# Fitting a minibinder to a Roadblock/LC7 domain

Let's begin with a valine near the end of a helix, which offers a partner both a greasy side chain and a backbone hydrogen bond. It belongs to our target, a Roadblock/LC7 domain-containing protein from Nitrososphaerota.

Here is the target: MEDYKSFLEVLMVSNKNIRFSAICSLDGELLFQKRREDVKELFSLEETKKQLNQTIESWKTRAEIKDKIGNPLYSVTSYEKIKRMTISIDSEHLLFISMDNKNDEVEMLKKIDMKNISALLDIGLTTS

And here is our starting binder, 63 residues long: SPRVRVRISSPVPPNPTLAELIRLLGAAYREAQRRDPRFSENQYMDVRAEVRGNRFLVVFEVE

The predicted pose of the binder on its target:
Amino acid sequence: MEDYKSFLEVLMVSNKNIRFSAICSLDGELLFQKRREDVKELFSLEETKKQLNQTIESWKTRAEIKDKIGNPLYSVTSYEKIKRMTISIDSEHLLFISMDNKNDEVEMLKKIDMKNISALLDIGLTTS
Amino acid sequence: SPRVRVRISSPVPPNPTLAELIRLLGAAYREAQRRDPRFSENQYMDVRAEVRGNRFLVVFEVE
Repeated sequence: MEDYKSFLEVLMVSNKNIRFSAICSLDGELLFQKRREDVKELFSLEETKKQLNQTIESWKTRAEIKDKIGNPLYSVTSYEKIKRMTISIDSEHLLFISMDNKNDEVEMLKKIDMKNISALLDIGLTTS
Repeated sequence: SPRVRVRISSPVPPNPTLAELIRLLGAAYREAQRRDPRFSENQYMDVRAEVRGNRFLVVFEVE
């Protein structure tokens, strides 16, 4: 899907702190990925794929109680050096983002929790 | 170098899903690249997008 690939390109060029982004299917297929060109890799390709698969399985586990509390929308895991985000973009696809842990976490959550694309891209939908 | 700005408007369905907006933004980026190859160069850019009525409005800007 060319549009998803182009979206990851936009995400990477508009957000300097993002180290890695990917779109996966819930079946475990890595559809697209982008890495920041000037960043030393923290993880091998194999380690990255394993981490993505673990995240997808965790996502499926969270969705098991959707009839009681609804579908999972996003999650954020903050480490000392990086933040990882997982975002449901539809019923079959997840967006993964890994970024340097330099952003105010509250400000970042505001961007994601606005239920619109502006939160993902630092896009202002509050006024115009 | 002078700043380059491209404004792209596309129709959007009512109550668009995140997946639909992601696809529209990806398509807008390809259109910006088609209009001006400076958006194809490896450099950071300002990106703004909003849904306004039944339109999805995107602005790309580079120096």

That valine is V13, and the binder meets it with a loop carrying Y44 and M45. The binder's helix runs along the target's first helix, past D3, F7 and V10, and reaches a target strand at I89.

All structures and binding effects here are computed, not measured, so they may be mistaken. Each round makes one or more changes to the baseline, our best binder so far.

## The helix face and the loop

Round one combines I22H, A49T and R52Y, and computed binding goes down sharply. The model can no longer place the binder reliably. Its I22 had nestled against the target's Y4, F7 and I89, a greasy patch that probably suits histidine poorly. But A49, on the binder's second strand, also touched target I123, so we can't single out a culprit.

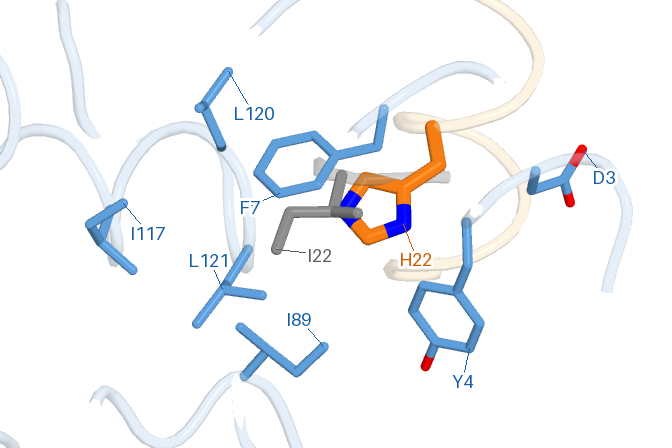
I22H near target Y4, F7 and I89, with the old side chain gray, the new one orange and the target's residues blue. Here and below, any dashes link polar atoms that lie close in one sampled model; the description keeps to bonds found in a majority of the models.

Round two, R30K, leaves computed binding about level. This helix arginine forms a salt bridge with target D3 and hydrogen bonds with S6 and the E2 backbone. Lysine keeps the bridge without those bonds, suggesting that charge does much of the work. We keep arginine.

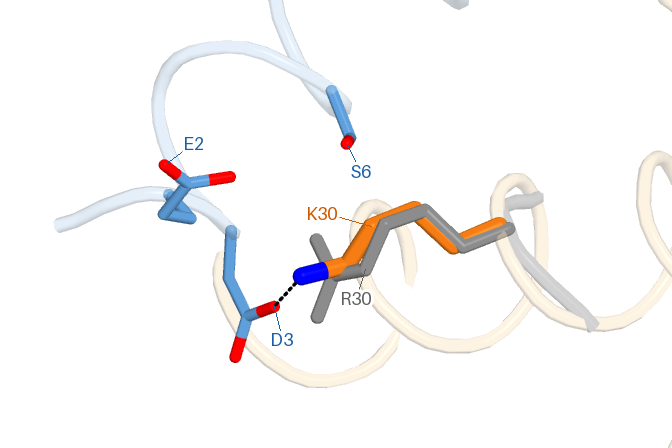
R30K beside target E2, D3 and S6.

With N42G, round three comes out ahead in the prediction. The loop asparagine had no lasting contact, and glycine only grazes target V13, so contacts hardly explain the gain. Perhaps glycine lets the loop bend more comfortably. N42G joins the baseline.

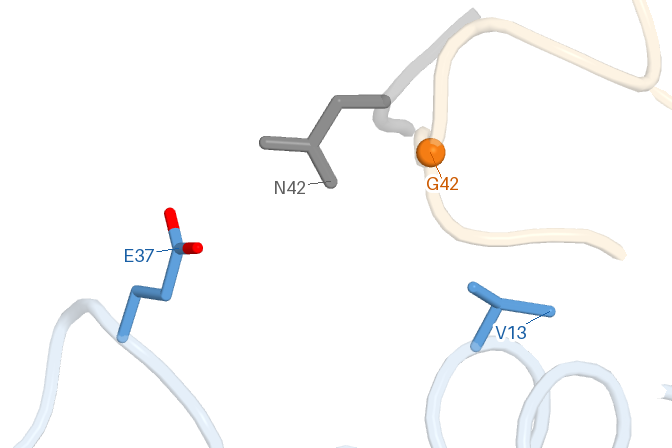
N42G with target V13 and E37.

In round four, M45L makes no real difference to the prediction. Leucine, like methionine, rests on target V13 and preserves the backbone hydrogen bond to it. One hydrophobic side chain seems to stand in for another, and M45 stays.

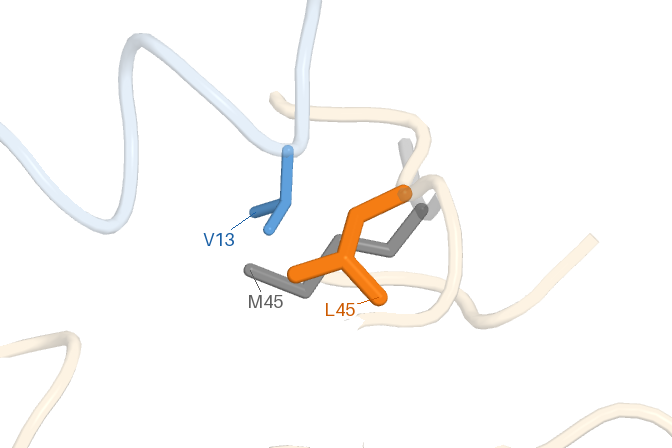
M45L next to target V13.

Round five changes three loop neighbours, Q43R, Y44I and M45L, and comes out far behind in the prediction. The binder shifts, position 44 loses the target's N15 and K16, and position 45 lets go of V13. Since M45L alone was tolerated, suspicion falls on the other two changes, or on the combination.

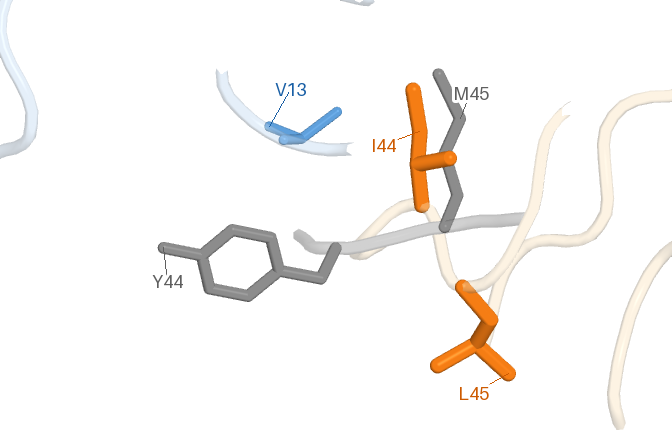
Y44I and M45L near target V13, with the old binder laid onto the new pose.

## Along the binder's helix

Round six brings I22Y, R23M and F60V, and the design is much less likely to bind, by the model. No dependable pose emerges. Tyrosine may crowd the patch around target F7, methionine removes a positive charge beside target D3, and valine may fall short of target V10 from the binder's third strand.

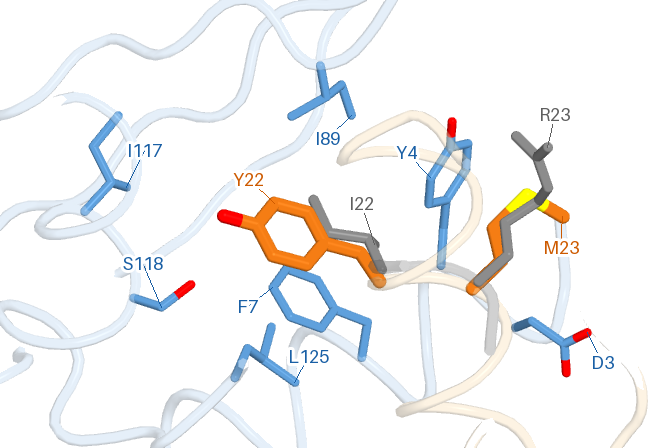
I22Y and R23M among target D3, Y4, F7 and I89.

Computed binding drops steeply in round seven, with L18H, A27S and Y29K. Histidine gains a hydrogen bond to the target's S88 backbone, and lysine a salt bridge to target E9. Meanwhile, position 18 leaves target L120, and binder M45 loses its backbone bond to V13. New polar contacts need not add up to a better interface.

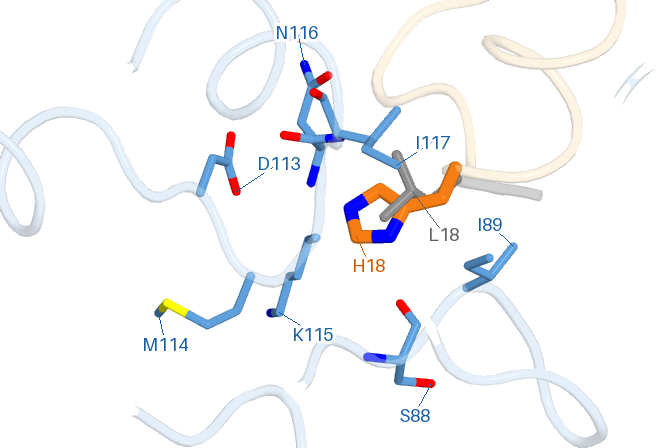
L18H near target S88, I89 and I117.

Round eight, A19I with R30K and G42S, falls far behind in the prediction and yields no trustworthy pose. R30K was harmless earlier. Isoleucine might crowd the backbone hydrogen bond between binder position 19 and target I89, and serine might undo glycine's benefit in the loop.

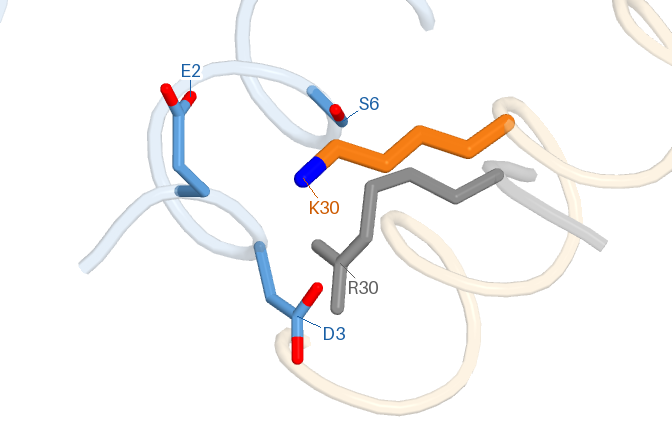
R30K with target E2, D3 and S6.

For round nine we have G26Q, M45S and F60V, and computed binding goes a long way down. The binder's placement becomes uncertain. Its G26 lay close to target D3, S6 and F7, possibly leaving no room for glutamine. The other changes shrink side chains that covered target V13 and V10, so any could contribute.

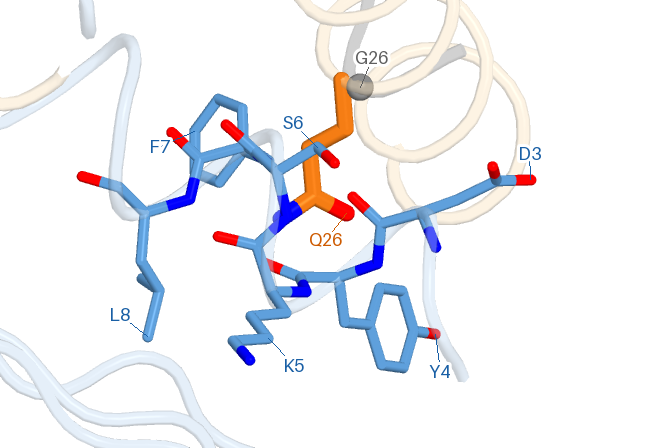
G26Q near target D3, S6 and F7, with the variant laid onto the earlier design's pose.

L18V, in round ten, is about as likely to bind as the baseline, by the model. At the start of the binder's helix, valine keeps target I89 and trades L120 for M114. That looks like an even exchange of hydrophobic contacts, and we retain leucine.

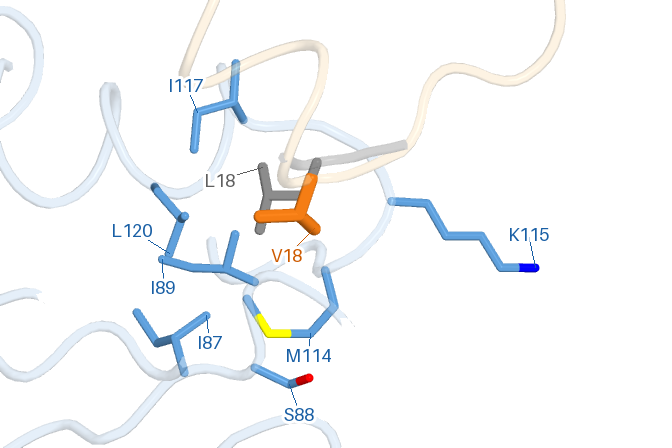
L18V among target I89, M114 and L120.

## The tyrosines and the second strand

Round eleven joins Y29L, Y44I and N54D, and lands far behind in the prediction. Leucine still reaches target E9 and V10, but isoleucine gives up target N15 and K16. Position 54, in a loop, stays clear of the target. Farther off, binder A19 loses its backbone bond to I89, so the disturbance appears to spread.

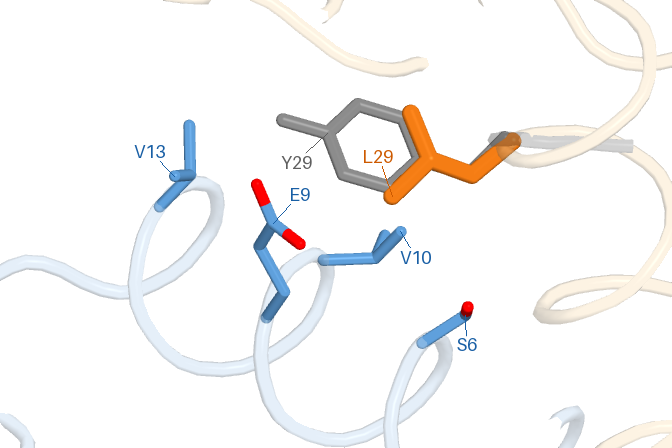
Y29L facing target S6, E9, V10 and V13.

Computed binding holds roughly steady in round twelve, with A49H. This strand alanine has no persistent contact in the current baseline, and histidine merely brushes target K115. The binder shifts and its A19 loses the backbone bond to I89, apparently at little net cost. We leave the baseline alone.

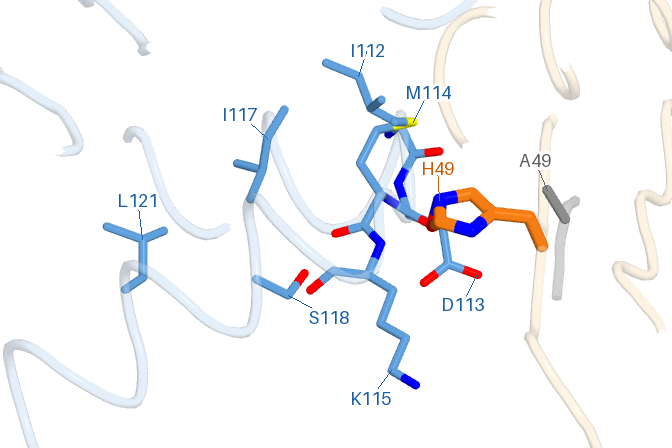
A49H near target M114, K115 and I117.

Round thirteen, Y29H, makes the design far less likely to bind, by the model. Tyrosine lay across target E9 and V10; with histidine, no convincing pose is found. A smaller, more polar ring probably can't supply the same packing between the helices.

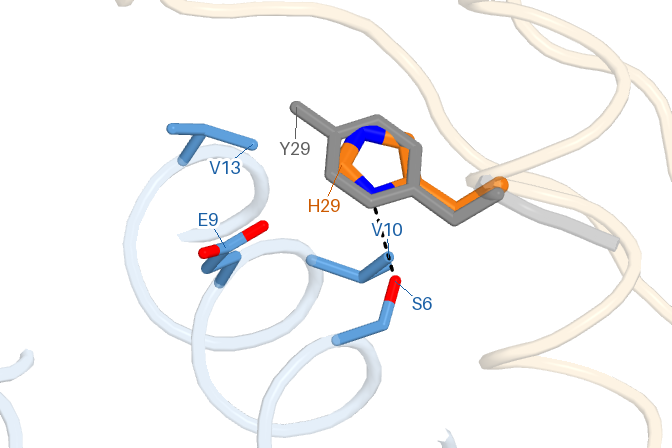
Y29H beside target S6, E9, V10 and V13.

Y44I on its own sends computed binding down in round fourteen. Isoleucine keeps target V13 but loses N15 and K16. As the binder shifts, its M45 comes off V13 and its V47 off S14. The tyrosine's reach seems to help seat the whole loop, which may partly explain rounds five and eleven.

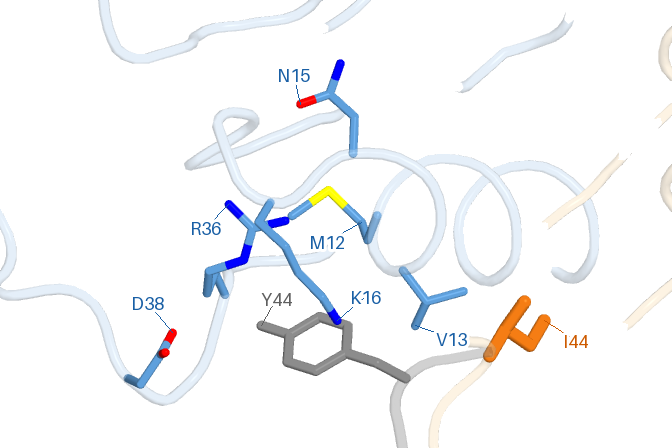
Y44I with target V13, N15 and K16.

Round fifteen isolates Y29K, which comes out behind in the prediction. Lysine makes a salt bridge with target E9 but abandons V10, and the binder moves, pulling its R23 away from target D3 and Y4. A charge pair appears to be a poor substitute for tyrosine's broad surface.

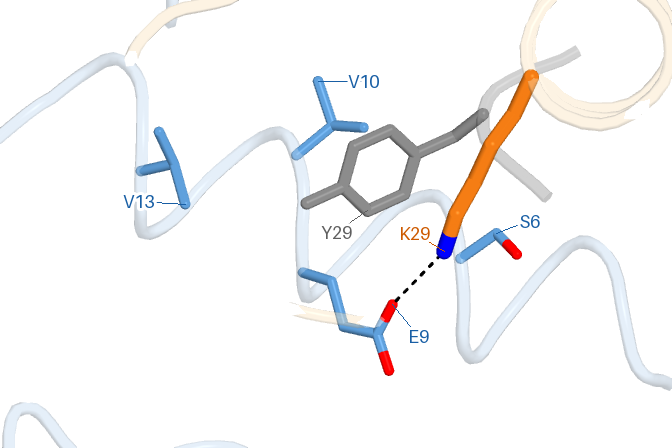
Y29K opposite target S6, E9, V10 and V13.

## The edges of the interface

In round sixteen, L18K takes computed binding up. Leucine had leaned on target I89 and L120. Lysine instead hydrogen-bonds to the target's S88 backbone and lies against L121, which binder I22 now reaches too. A long carbon chain with a polar tip plausibly suits this border between greasy surface and exposed backbone. We carry L18K forward.

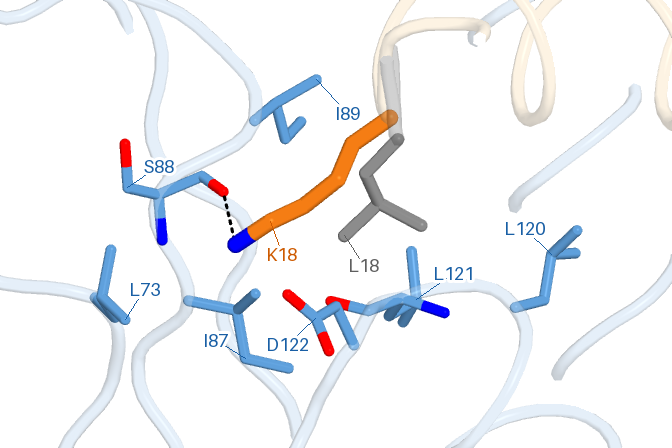
L18K among target S88, I89, L120 and L121.

Round seventeen, with A27K, R30K and V47Q, is less likely to bind, by the model. Position 27 still only skims target D3, while K30 keeps the salt bridge without arginine's hydrogen bonds. On the binder's second strand, glutamine loosens valine's contact with target V10 and S14. That is a plausible cause, though untested alone.

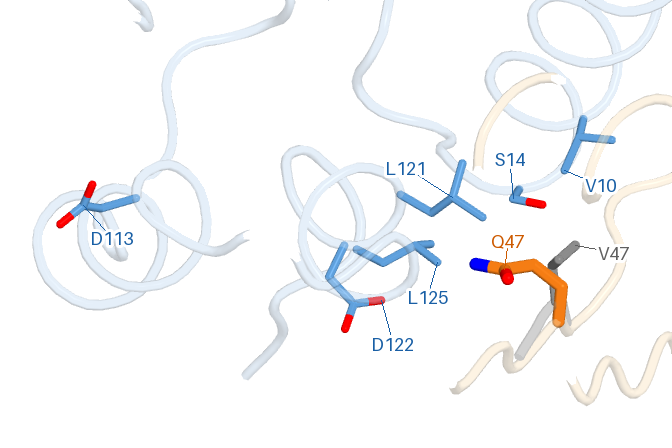
V47Q near target V10, S14 and L121.

M45E puts round eighteen far behind in the prediction. Both the packing and the backbone hydrogen bond with target V13 disappear. Glutamate presumably prefers water to that hydrophobic surface, and takes its backbone along.

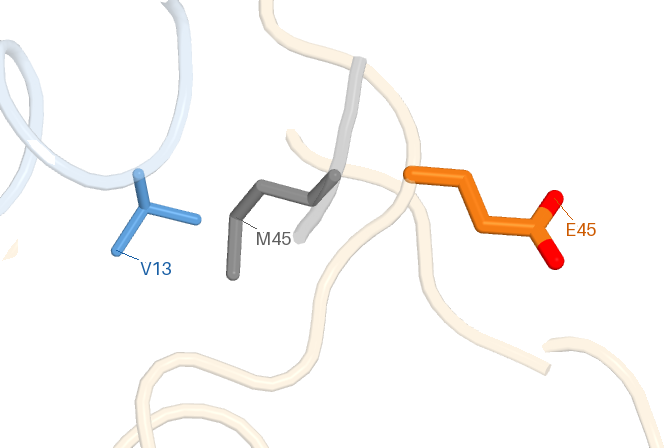
M45E beside target V13.

Round nineteen combines A28S, Q43R and M45V, and computed binding goes up. Valine preserves both kinds of contact with target V13, position 43 still just grazes it, and helix position 28 stays off the interface. Elsewhere, binder Q33 gains a hydrogen bond to target E9, binder Y44 trades V13 for S14, and binder V47 leaves V10. We can't credit any one change, and all three enter the baseline.

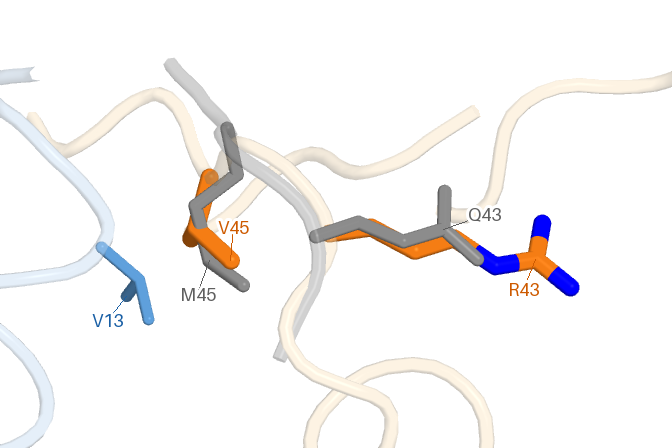
M45V and Q43R around target V13.

## The whole interface

Our best design therefore carries L18K, A28S, N42G, Q43R and M45V. It comes out far ahead of the start in the prediction, with a confidently modelled interface.

Here is its sequence: SPRVRVRISSPVPPNPTKAELIRLLGASYREAQRRDPRFSEGRYVDVRAEVRGNRFLVVFEVE

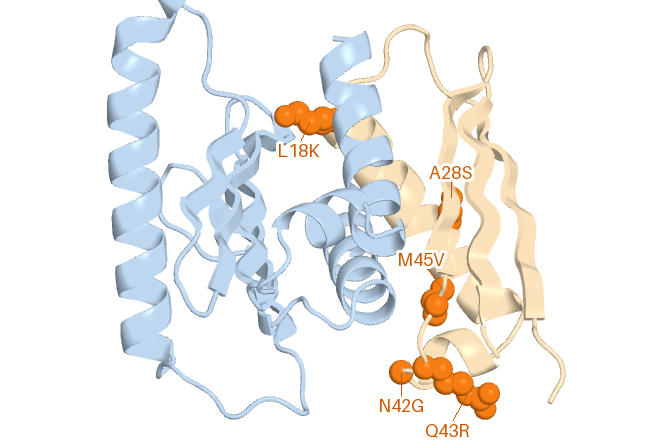
The final complex, with the target pale blue, the binder pale orange and side chains that differ from the start as orange spheres.

So what does this target want? The predictions favor a binder helix with a hydrophobic face: I22 and L25 around target F7, and a tyrosine at 29 over target E9 and V10, supported by binder F60. Toward the helix's ends they favor long, positive side chains, with lysine at 18 reaching the target's S88 backbone and arginine or lysine at 30 pairing with target D3.

In the binder's loop, they favor glycine at 42, tyrosine at 44 reaching target K16, and a hydrophobic residue at 45 whose backbone bonds to target V13. They disfavor histidine or lysine at 29, isoleucine at 44 and glutamate at 45. Replacing I22 or F60, adding bulk at 19 or 26, and making 47 polar also look risky, though that evidence comes only from combined changes.